An arginine on a loop is the most distinctive residue at this site on the organic solvent tolerance-like N-terminal domain-containing protein, a long, charged side chain beside strands rich in valine, leucine and aromatic rings. The binder is a nanobody. Every structure here is computed, and every statement about binding rests on a prediction rather than a measurement.

Target sequence: MTRTIAATFLAATLAASAGWAQSNVDLGGISADPDAPVEVTADSLSVNREEGTAVFSGNVLIGQGELRISAAEVQVIYSEETGDITRLLASGGVTMVTETEQAEAQTADYDIDAGQLVMEGDVLLTQGASALSAGRMVVDLDTGAAQMDGRVRTVFQQDGN

Starting nanobody, numbered sequentially along the chain: EVQLVESGGGLVQPGGSLTLSCAASGSTFITALMAWYRQAPGKKRELVAEIQYDGSTDYMDSVKGRFTISRDNAKNSVYLQMNSLRAEDTAVYYCAAYVFLPTAKFEFHWGQGTLVTVSS

A model of the two together, with the target as the first chain:
Amino acid sequence: MTRTIAATFLAATLAASAGWAQSNVDLGGISADPDAPVEVTADSLSVNREEGTAVFSGNVLIGQGELRISAAEVQVIYSEETGDITRLLASGGVTMVTETEQAEAQTADYDIDAGQLVMEGDVLLTQGASALSAGRMVVDLDTGAAQMDGRVRTVFQQDGN
Amino acid sequence: EVQLVESGGGLVQPGGSLTLSCAASGSTFITALMAWYRQAPGKKRELVAEIQYDGSTDYMDSVKGRFTISRDNAKNSVYLQMNSLRAEDTAVYYCAAYVFLPTAKFEFHWGQGTLVTVSS
Repeated sequence: MTRTIAATFLAATLAASAGWAQSNVDLGGISADPDAPVEVTADSLSVNREEGTAVFSGNVLIGQGELRISAAEVQVIYSEETGDITRLLASGGVTMVTETEQAEAQTADYDIDAGQLVMEGDVLLTQGASALSAGRMVVDLDTGAAQMDGRVRTVFQQDGN
Repeated sequence: EVQLVESGGGLVQPGGSLTLSCAASGSTFITALMAWYRQAPGKKRELVAEIQYDGSTDYMDSVKGRFTISRDNAKNSVYLQMNSLRAEDTAVYYCAAYVFLPTAKFEFHWGQGTLVTVSS
């Protein structure tokens, strides 16, 4: 009685550490009106013509329609072809406010052409009575979908009951 | 439309001094960078000095210690104090500005130029 022992080579699957399940948040239509004029207020402005960049420094306030962004410093990148602003890099403590949401972070990267906003560093998003915190938030401004990661924590407040 | 108007050019003896002035006018804007360029006959236009909104300056090597650029942000104006003038400083001097518009765009504008002649 000879039994063939099939030695099953267990391929060691490297357990890719399952990335944390992403928290997908519908921000309920954060709307930026891309046709609205952009207004900038700052204490100072410096320009690098060769690089096509400008830096606004000191109590920087940016407005476009209902969107308000404040930061200590904002670097602006513009198109060589059109002179339009294509990207905003905010730092030194960032607050973003719309009609319905408020977000805080250490930095923000708004890629206007891609319609993407990335906020990083102690991100706090508030919407009504609810709050979400994370290490990082990526917003698709076309859809209003947000993706938060890095120790995501939520607080939902149910008022009136 | 943004317009730059220079003044202060003229004929001066070697070792003399002149002050150039330039004012930016037009619709609402911020002058982020203002500069003086010059073009001598048969030569390319070259940057002489520039000044940022915050007052930070940069100069071409041949004018350091002789020329001083300054600005008045309230008047959207830039000045070039030229001392110890030499024959090689003879050129048409152009004001230039890099302006930030309410549309969040940057534009670069030239003045029409003012002639400086350094001659005995």

At the outset, target Arg49 is surrounded by binder Leu33, Tyr98 and Phe108, and hydrogen bonds to framework Tyr37. CDR2 lies along the target strand carrying Leu45, Ser46 and Val47, while CDR3 covers target Val40, Ala54, Phe56 and Tyr78. Each mutant is compared with its parent, the best design so far.

The Q52M/A104V/K105R mutant is likely to bind far less avidly than the parent. In the parent, binder Gln52 hydrogen bonds to the backbone of target Val47, Ala104 rests on target Val38, and Lys105 pairs with target Asp84. The mutant cannot be placed reliably. Methionine's lack of an amide is a plausible cause, but the replacements cannot be separated.

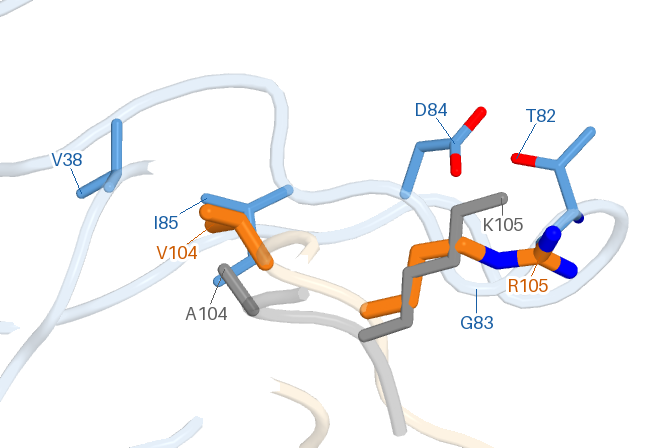
K105R and A104V near target Val38, Gly83 and Asp84, with old side chains gray, new ones orange and target residues blue. The close-ups each come from a single predicted structure, whose polar contacts are dashed; the discussion ignores those that don't recur across predictions.

The predicted effect of I30L/F100E/F106W is a reduction in binding. Binder Ile30 has no stable partner, but Phe100 lies on target Val40 and Phe56, and Phe106 on target Ala54, Phe56 and Tyr78. No dependable pose emerges. Burying a carboxylate against that nonpolar surface should be costly, though the bulkier tryptophan may contribute.

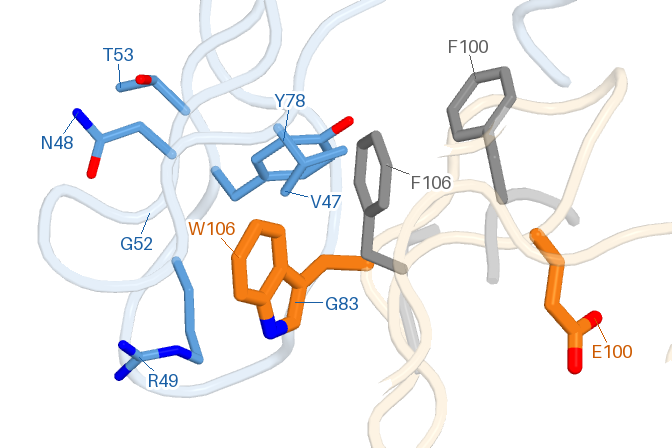
F106W and F100E with target Val47, Arg49 and Tyr78.

For P102S, the modelled interface binds better, and the serine is carried forward. The CDR3 proline only grazes target Val38, and serine makes no lasting contact. Binder Phe100 does gain packing on target Leu45, so releasing proline's backbone constraint may let the loop settle differently.

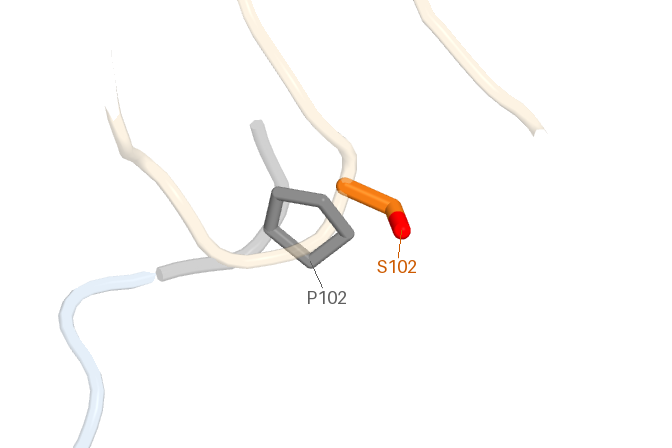
P102S, with no target residue close enough to be drawn.

Predicted affinity increases following S56D/Y98F, and both replacements are kept. Binder position 56 stays clear of the target, and Phe98 sits against target Val47, Arg49 and Tyr78 just as tyrosine does. Binder Phe100 actually loses target Leu45, so the contacts do not explain the gain. Perhaps the ring is easier to bury without its hydroxyl.

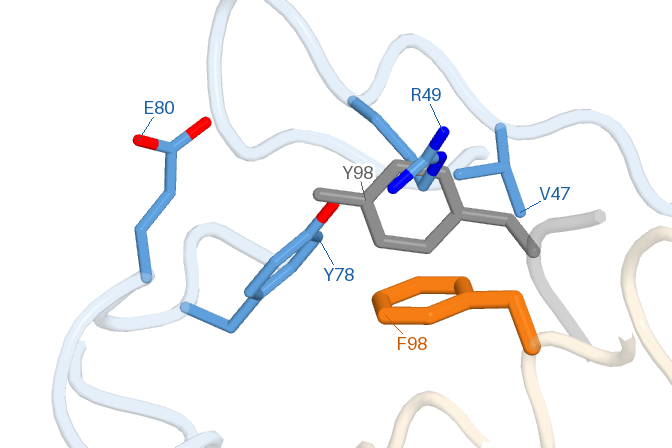
Y98F beside target Val47, Arg49 and Tyr78.

The I30V/Q52L/S102P mutant is expected to bind much less avidly. Leucine at binder position 52 merely brushes target Val47, giving up glutamine's backbone hydrogen bond and its packing on target Ser46. Binder positions 30 and 102 lose their faint contacts, the nanobody shifts, and its Phe106 leaves target Val76. Both the missing hydrogen bond and the restored proline are suspects.

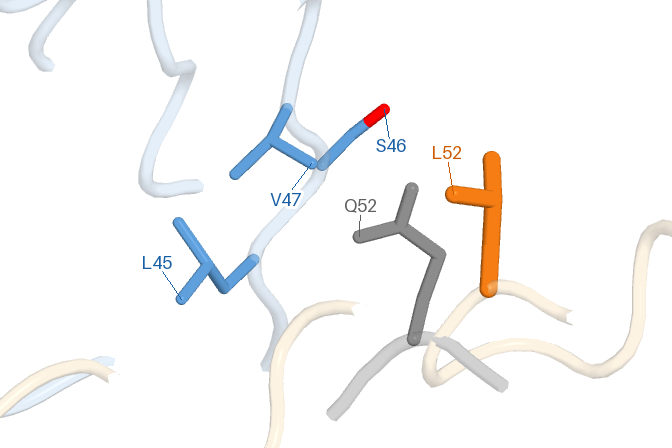
Q52L against target Leu45, Ser46 and Val47.

The computed effect of Q52I/F106S/F108L is a large reduction in binding. In this parent, binder Phe106 nestles against target Ala54, Val76 and Tyr78, its backbone hydrogen bonded to that of target Gly83, while binder Phe108 flanks target Arg49. The mutant removes both rings along with the Gln52 amide and finds no convincing pose, so blame cannot be apportioned.

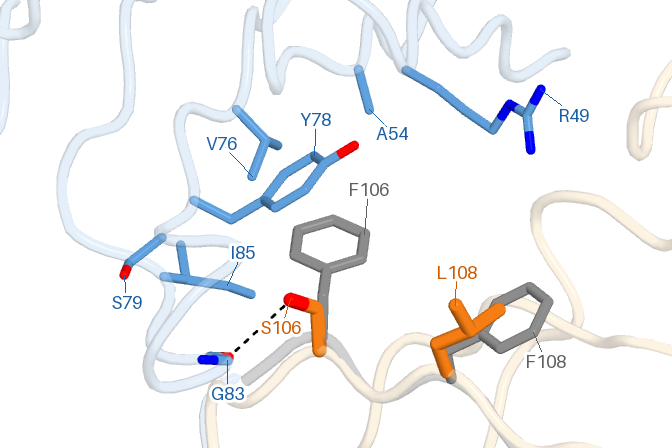
F106S and F108L with target Arg49, Ala54, Val76 and Tyr78.

For T28S/F98Y/S102P, the interface is predicted to bind worse. Binder Tyr98 keeps the ring's packing and adds a hydrogen bond to target Tyr78, and binder Phe106 gains target Leu45. Neither Ser28 nor Pro102 of the binder engages the target. The added contacts do not account for the loss, but it is consistent with reversing replacements from the earlier gains.

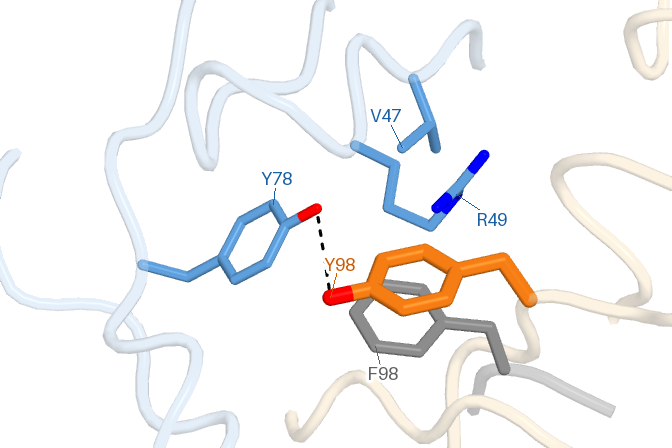
F98Y next to target Val47, Arg49 and Tyr78.

Modelled affinity falls sharply following F98W/F106R. Binder Trp98 extends to target Gly52 and Thr53, while Arg106 keeps the backbone bond to target Gly83 but abandons target Ala54 and Val76. The nanobody shifts, its Phe100 trading target Val40 and Ile85 for Leu45 and Tyr78. Extra bulk, a charge on a nonpolar patch, or both may be displacing CDR3.

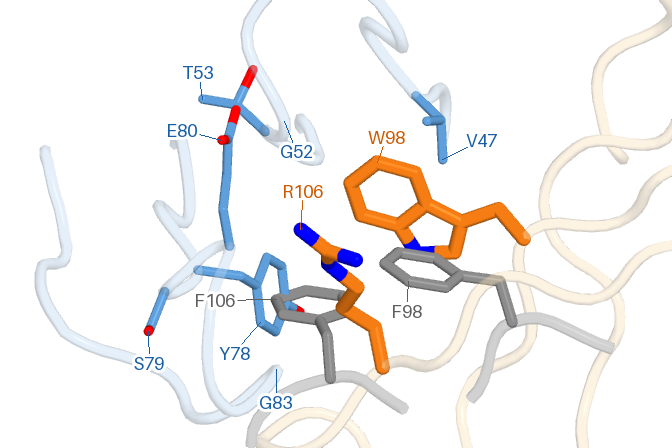
F106R and F98W among target Val47, Gly52, Thr53, Tyr78 and Gly83.

The F100I mutant is likely to bind far less avidly. Binder Phe100 spans target Val40, Phe56 and Ile85, whereas isoleucine only skims target Leu45 and Phe56. Here the replacement stands alone, and it suggests that hydrophobicity is not enough: the patch seems to need the reach and flat face of the ring.

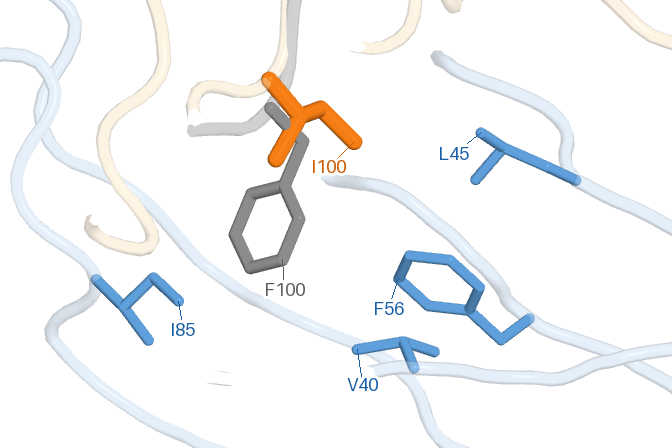
F100I facing target Val40, Leu45, Phe56 and Ile85.

The predicted effect of A104Y/F106Q is a severe loss of binding. A large ring replaces the binder methyl resting on target Val38, and a polar amide replaces the ring on target Ala54, Val76 and Tyr78. With no trustworthy pose, crowding and lost hydrophobic packing both remain possible.

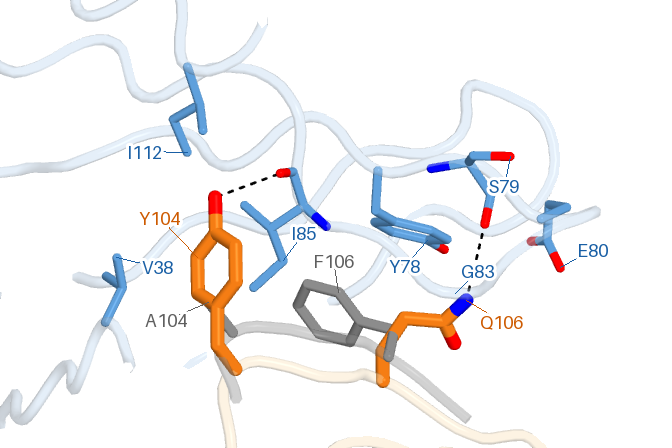
F106Q and A104Y near target Val38, Tyr78 and Ile85.

For L33W/D54Q/A104R, the computed interface binds far worse. In the parent, binder Leu33 leans on target Arg49, Asp54 grazes target Ser44 and Leu45, and Ala104 meets target Val38. Every new side chain is larger, so crowding is a reasonable guess, but the mutant's placement is too uncertain to tell.

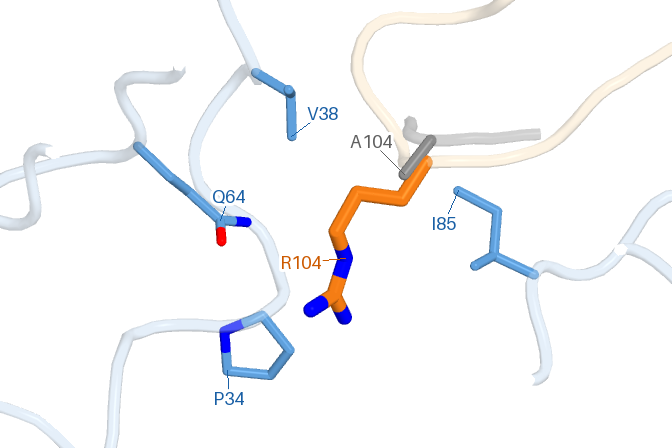
A104R with target Pro34, Val38, Gln64 and Ile85.

Predicted affinity decreases following Y53I. Binder Tyr53, in CDR2, makes only glancing contact with target Leu45, and isoleucine packs more fully against it. Closer packing on that leucine is evidently not sufficient, and the contacts leave the loss unexplained.

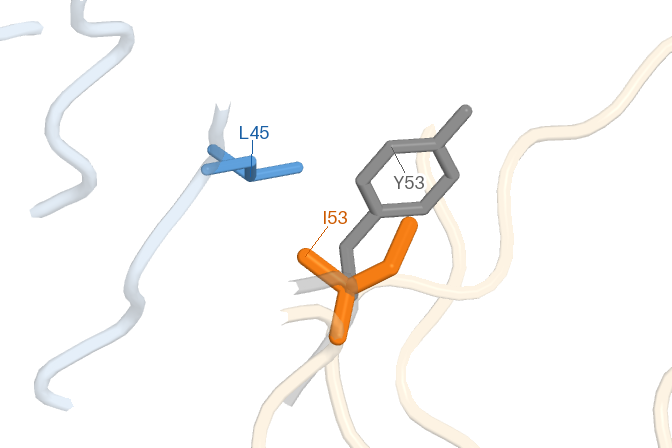
Y53I beside target Leu45.

The S102I/K105R mutant is expected to bind about as well as the parent, which is retained. Binder Ile102 has no persistent contact, and Arg105 keeps lysine's packing on target Gly83 while adding a salt bridge to target Asp84. Such pairs often yield little when exposed to water, although the replacements could also be offsetting each other.

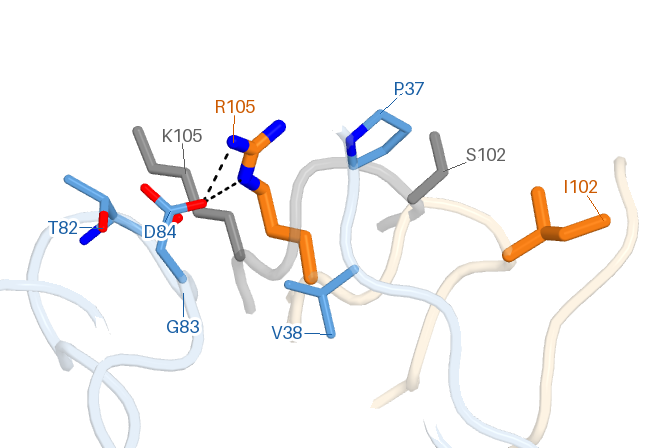
K105R and S102I with target Val38, Gly83 and Asp84.

The modelled effect of Y53L is a reduction in binding. Like isoleucine, leucine settles onto target Leu45 more fully than tyrosine does. Since both aliphatic shapes fare worse, I infer that the ring or its hydroxyl supplies something they lack.

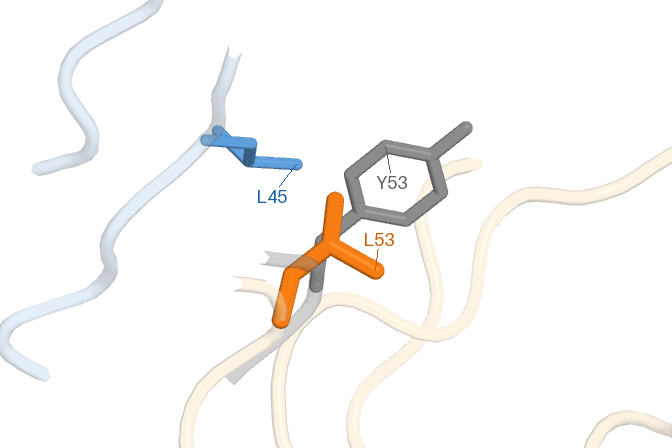
Y53L against target Leu45.

For I30K/Y53N, the interface is predicted to bind much worse. Binder Ile30 and Tyr53 both sit at the fringe of target Leu45, and the mutant has no well-defined pose. Losing the tyrosine again may be part of it, compounded perhaps by a charge near a nonpolar side chain.

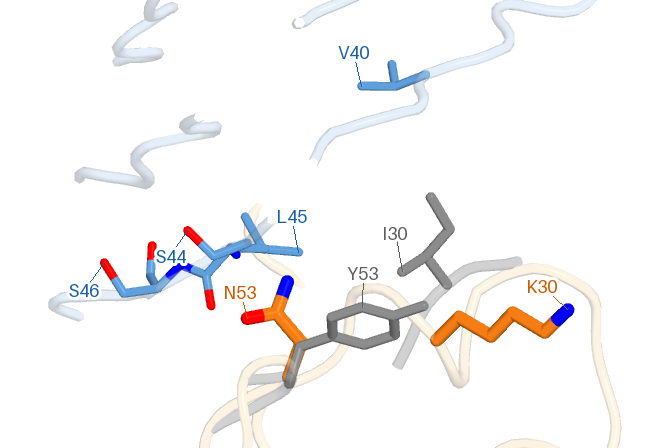
Y53N and I30K, laid onto the parent's pose, with target Val40, Ser44, Leu45 and Ser46.

Computed affinity drops steeply following F100V. Valine holds none of the ring's contacts with target Val40, Phe56 and Ile85. This agrees with the isoleucine result: a short, branched side chain apparently cannot reach the patch from this point on CDR3.

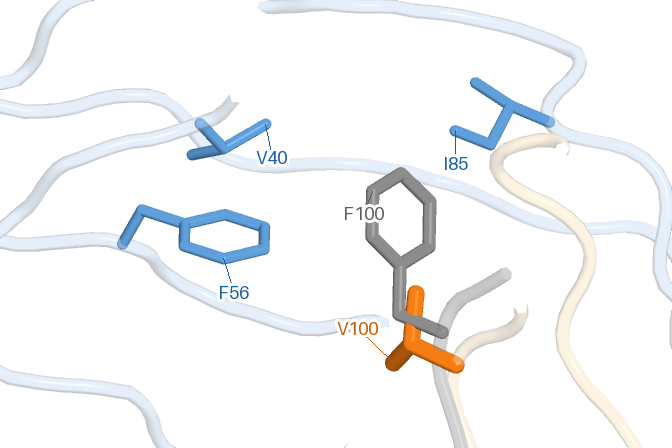
F100V opposite target Val40, Phe56 and Ile85.

The Q52I/D54M/F100M mutant is likely to bind far less avidly. It gives up the binder amide that bonds to target Val47, the lightly engaged aspartate, and the ring that covers target Val40, Phe56 and Ile85. No reliable pose results, so whether methionine alone could serve at position 100 stays open.

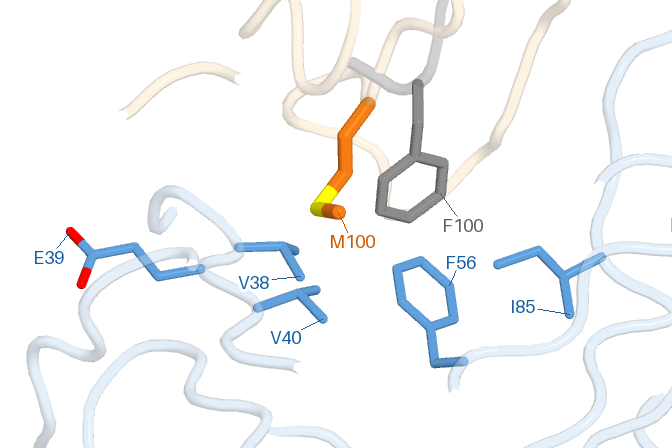
F100M near target Val40, Phe56 and Ile85.

The predicted effect of T28S/D58N/A104G is an improvement, and all three replacements are kept. Binder positions 28 and 58 have no stable target partner before or after. Gly104 exchanges alanine's packing on target Val38 for light contact with target Val38, Gly83 and Ile85, and binder Tyr53 now rests on target Ser44. Glycine may let CDR3 relax, but its contribution is not isolated.

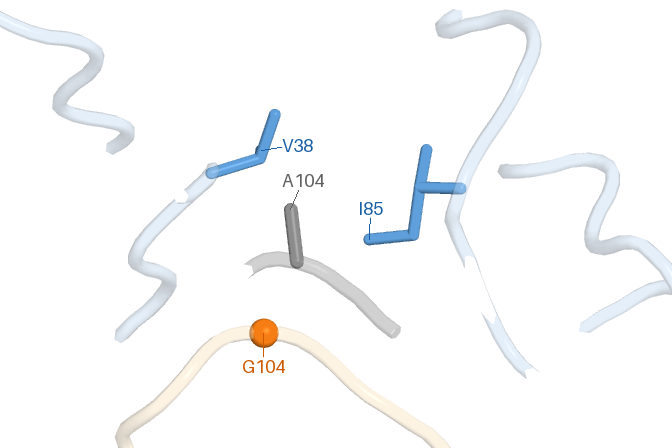
A104G beside target Val38 and Ile85.

That mutant is the best design overall. It carries T28S/S56D/D58N/Y98F/P102S/A104G and is predicted to bind far better than the starting nanobody, with moderate confidence in the modelled interface.

Final sequence: EVQLVESGGGLVQPGGSLTLSCAASGSSFITALMAWYRQAPGKKRELVAEIQYDGDTNYMDSVKGRFTISRDNAKNSVYLQMNSLRAEDTAVYYCAAFVFLSTGKFEFHWGQGTLVTVSS

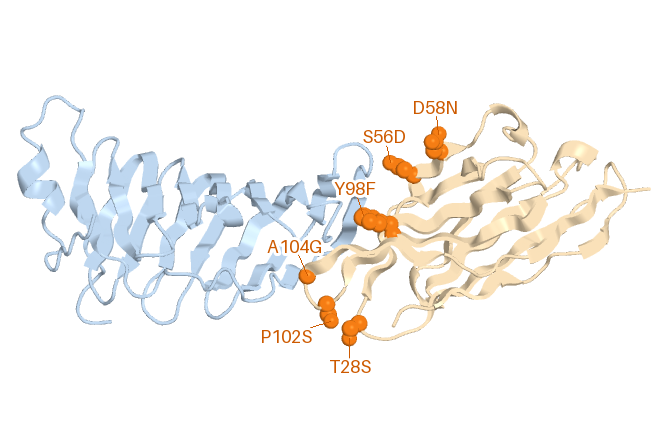
The final complex, with the target pale blue, the binder pale orange and side chains that differ from the start as orange spheres.

Against this target, the predictions favor a CDR3 that lays phenylalanines across the nonpolar surface: binder Phe98 on target Val47, Arg49 and Tyr78, Phe100 on target Val40, Phe56 and Ile85, and Phe106 on target Ala54, Phe56, Val76 and Tyr78. The case is firmest for Phe100, since the others change only in combination. In CDR2 they favor Tyr53 and, again from combined replacements, Gln52 with its hydrogen bond to the target Val47 backbone. Binder Leu33 and Phe108 flank target Arg49, and a basic residue at binder position 105 can pair with target Asp84.

They also favor serine over proline at binder position 102 and, more tentatively, a very small residue at 104. The things to avoid, on this evidence, are aliphatic side chains at 52, 53 and 100, polar or charged ones at 100 and 106, and bulk at 104.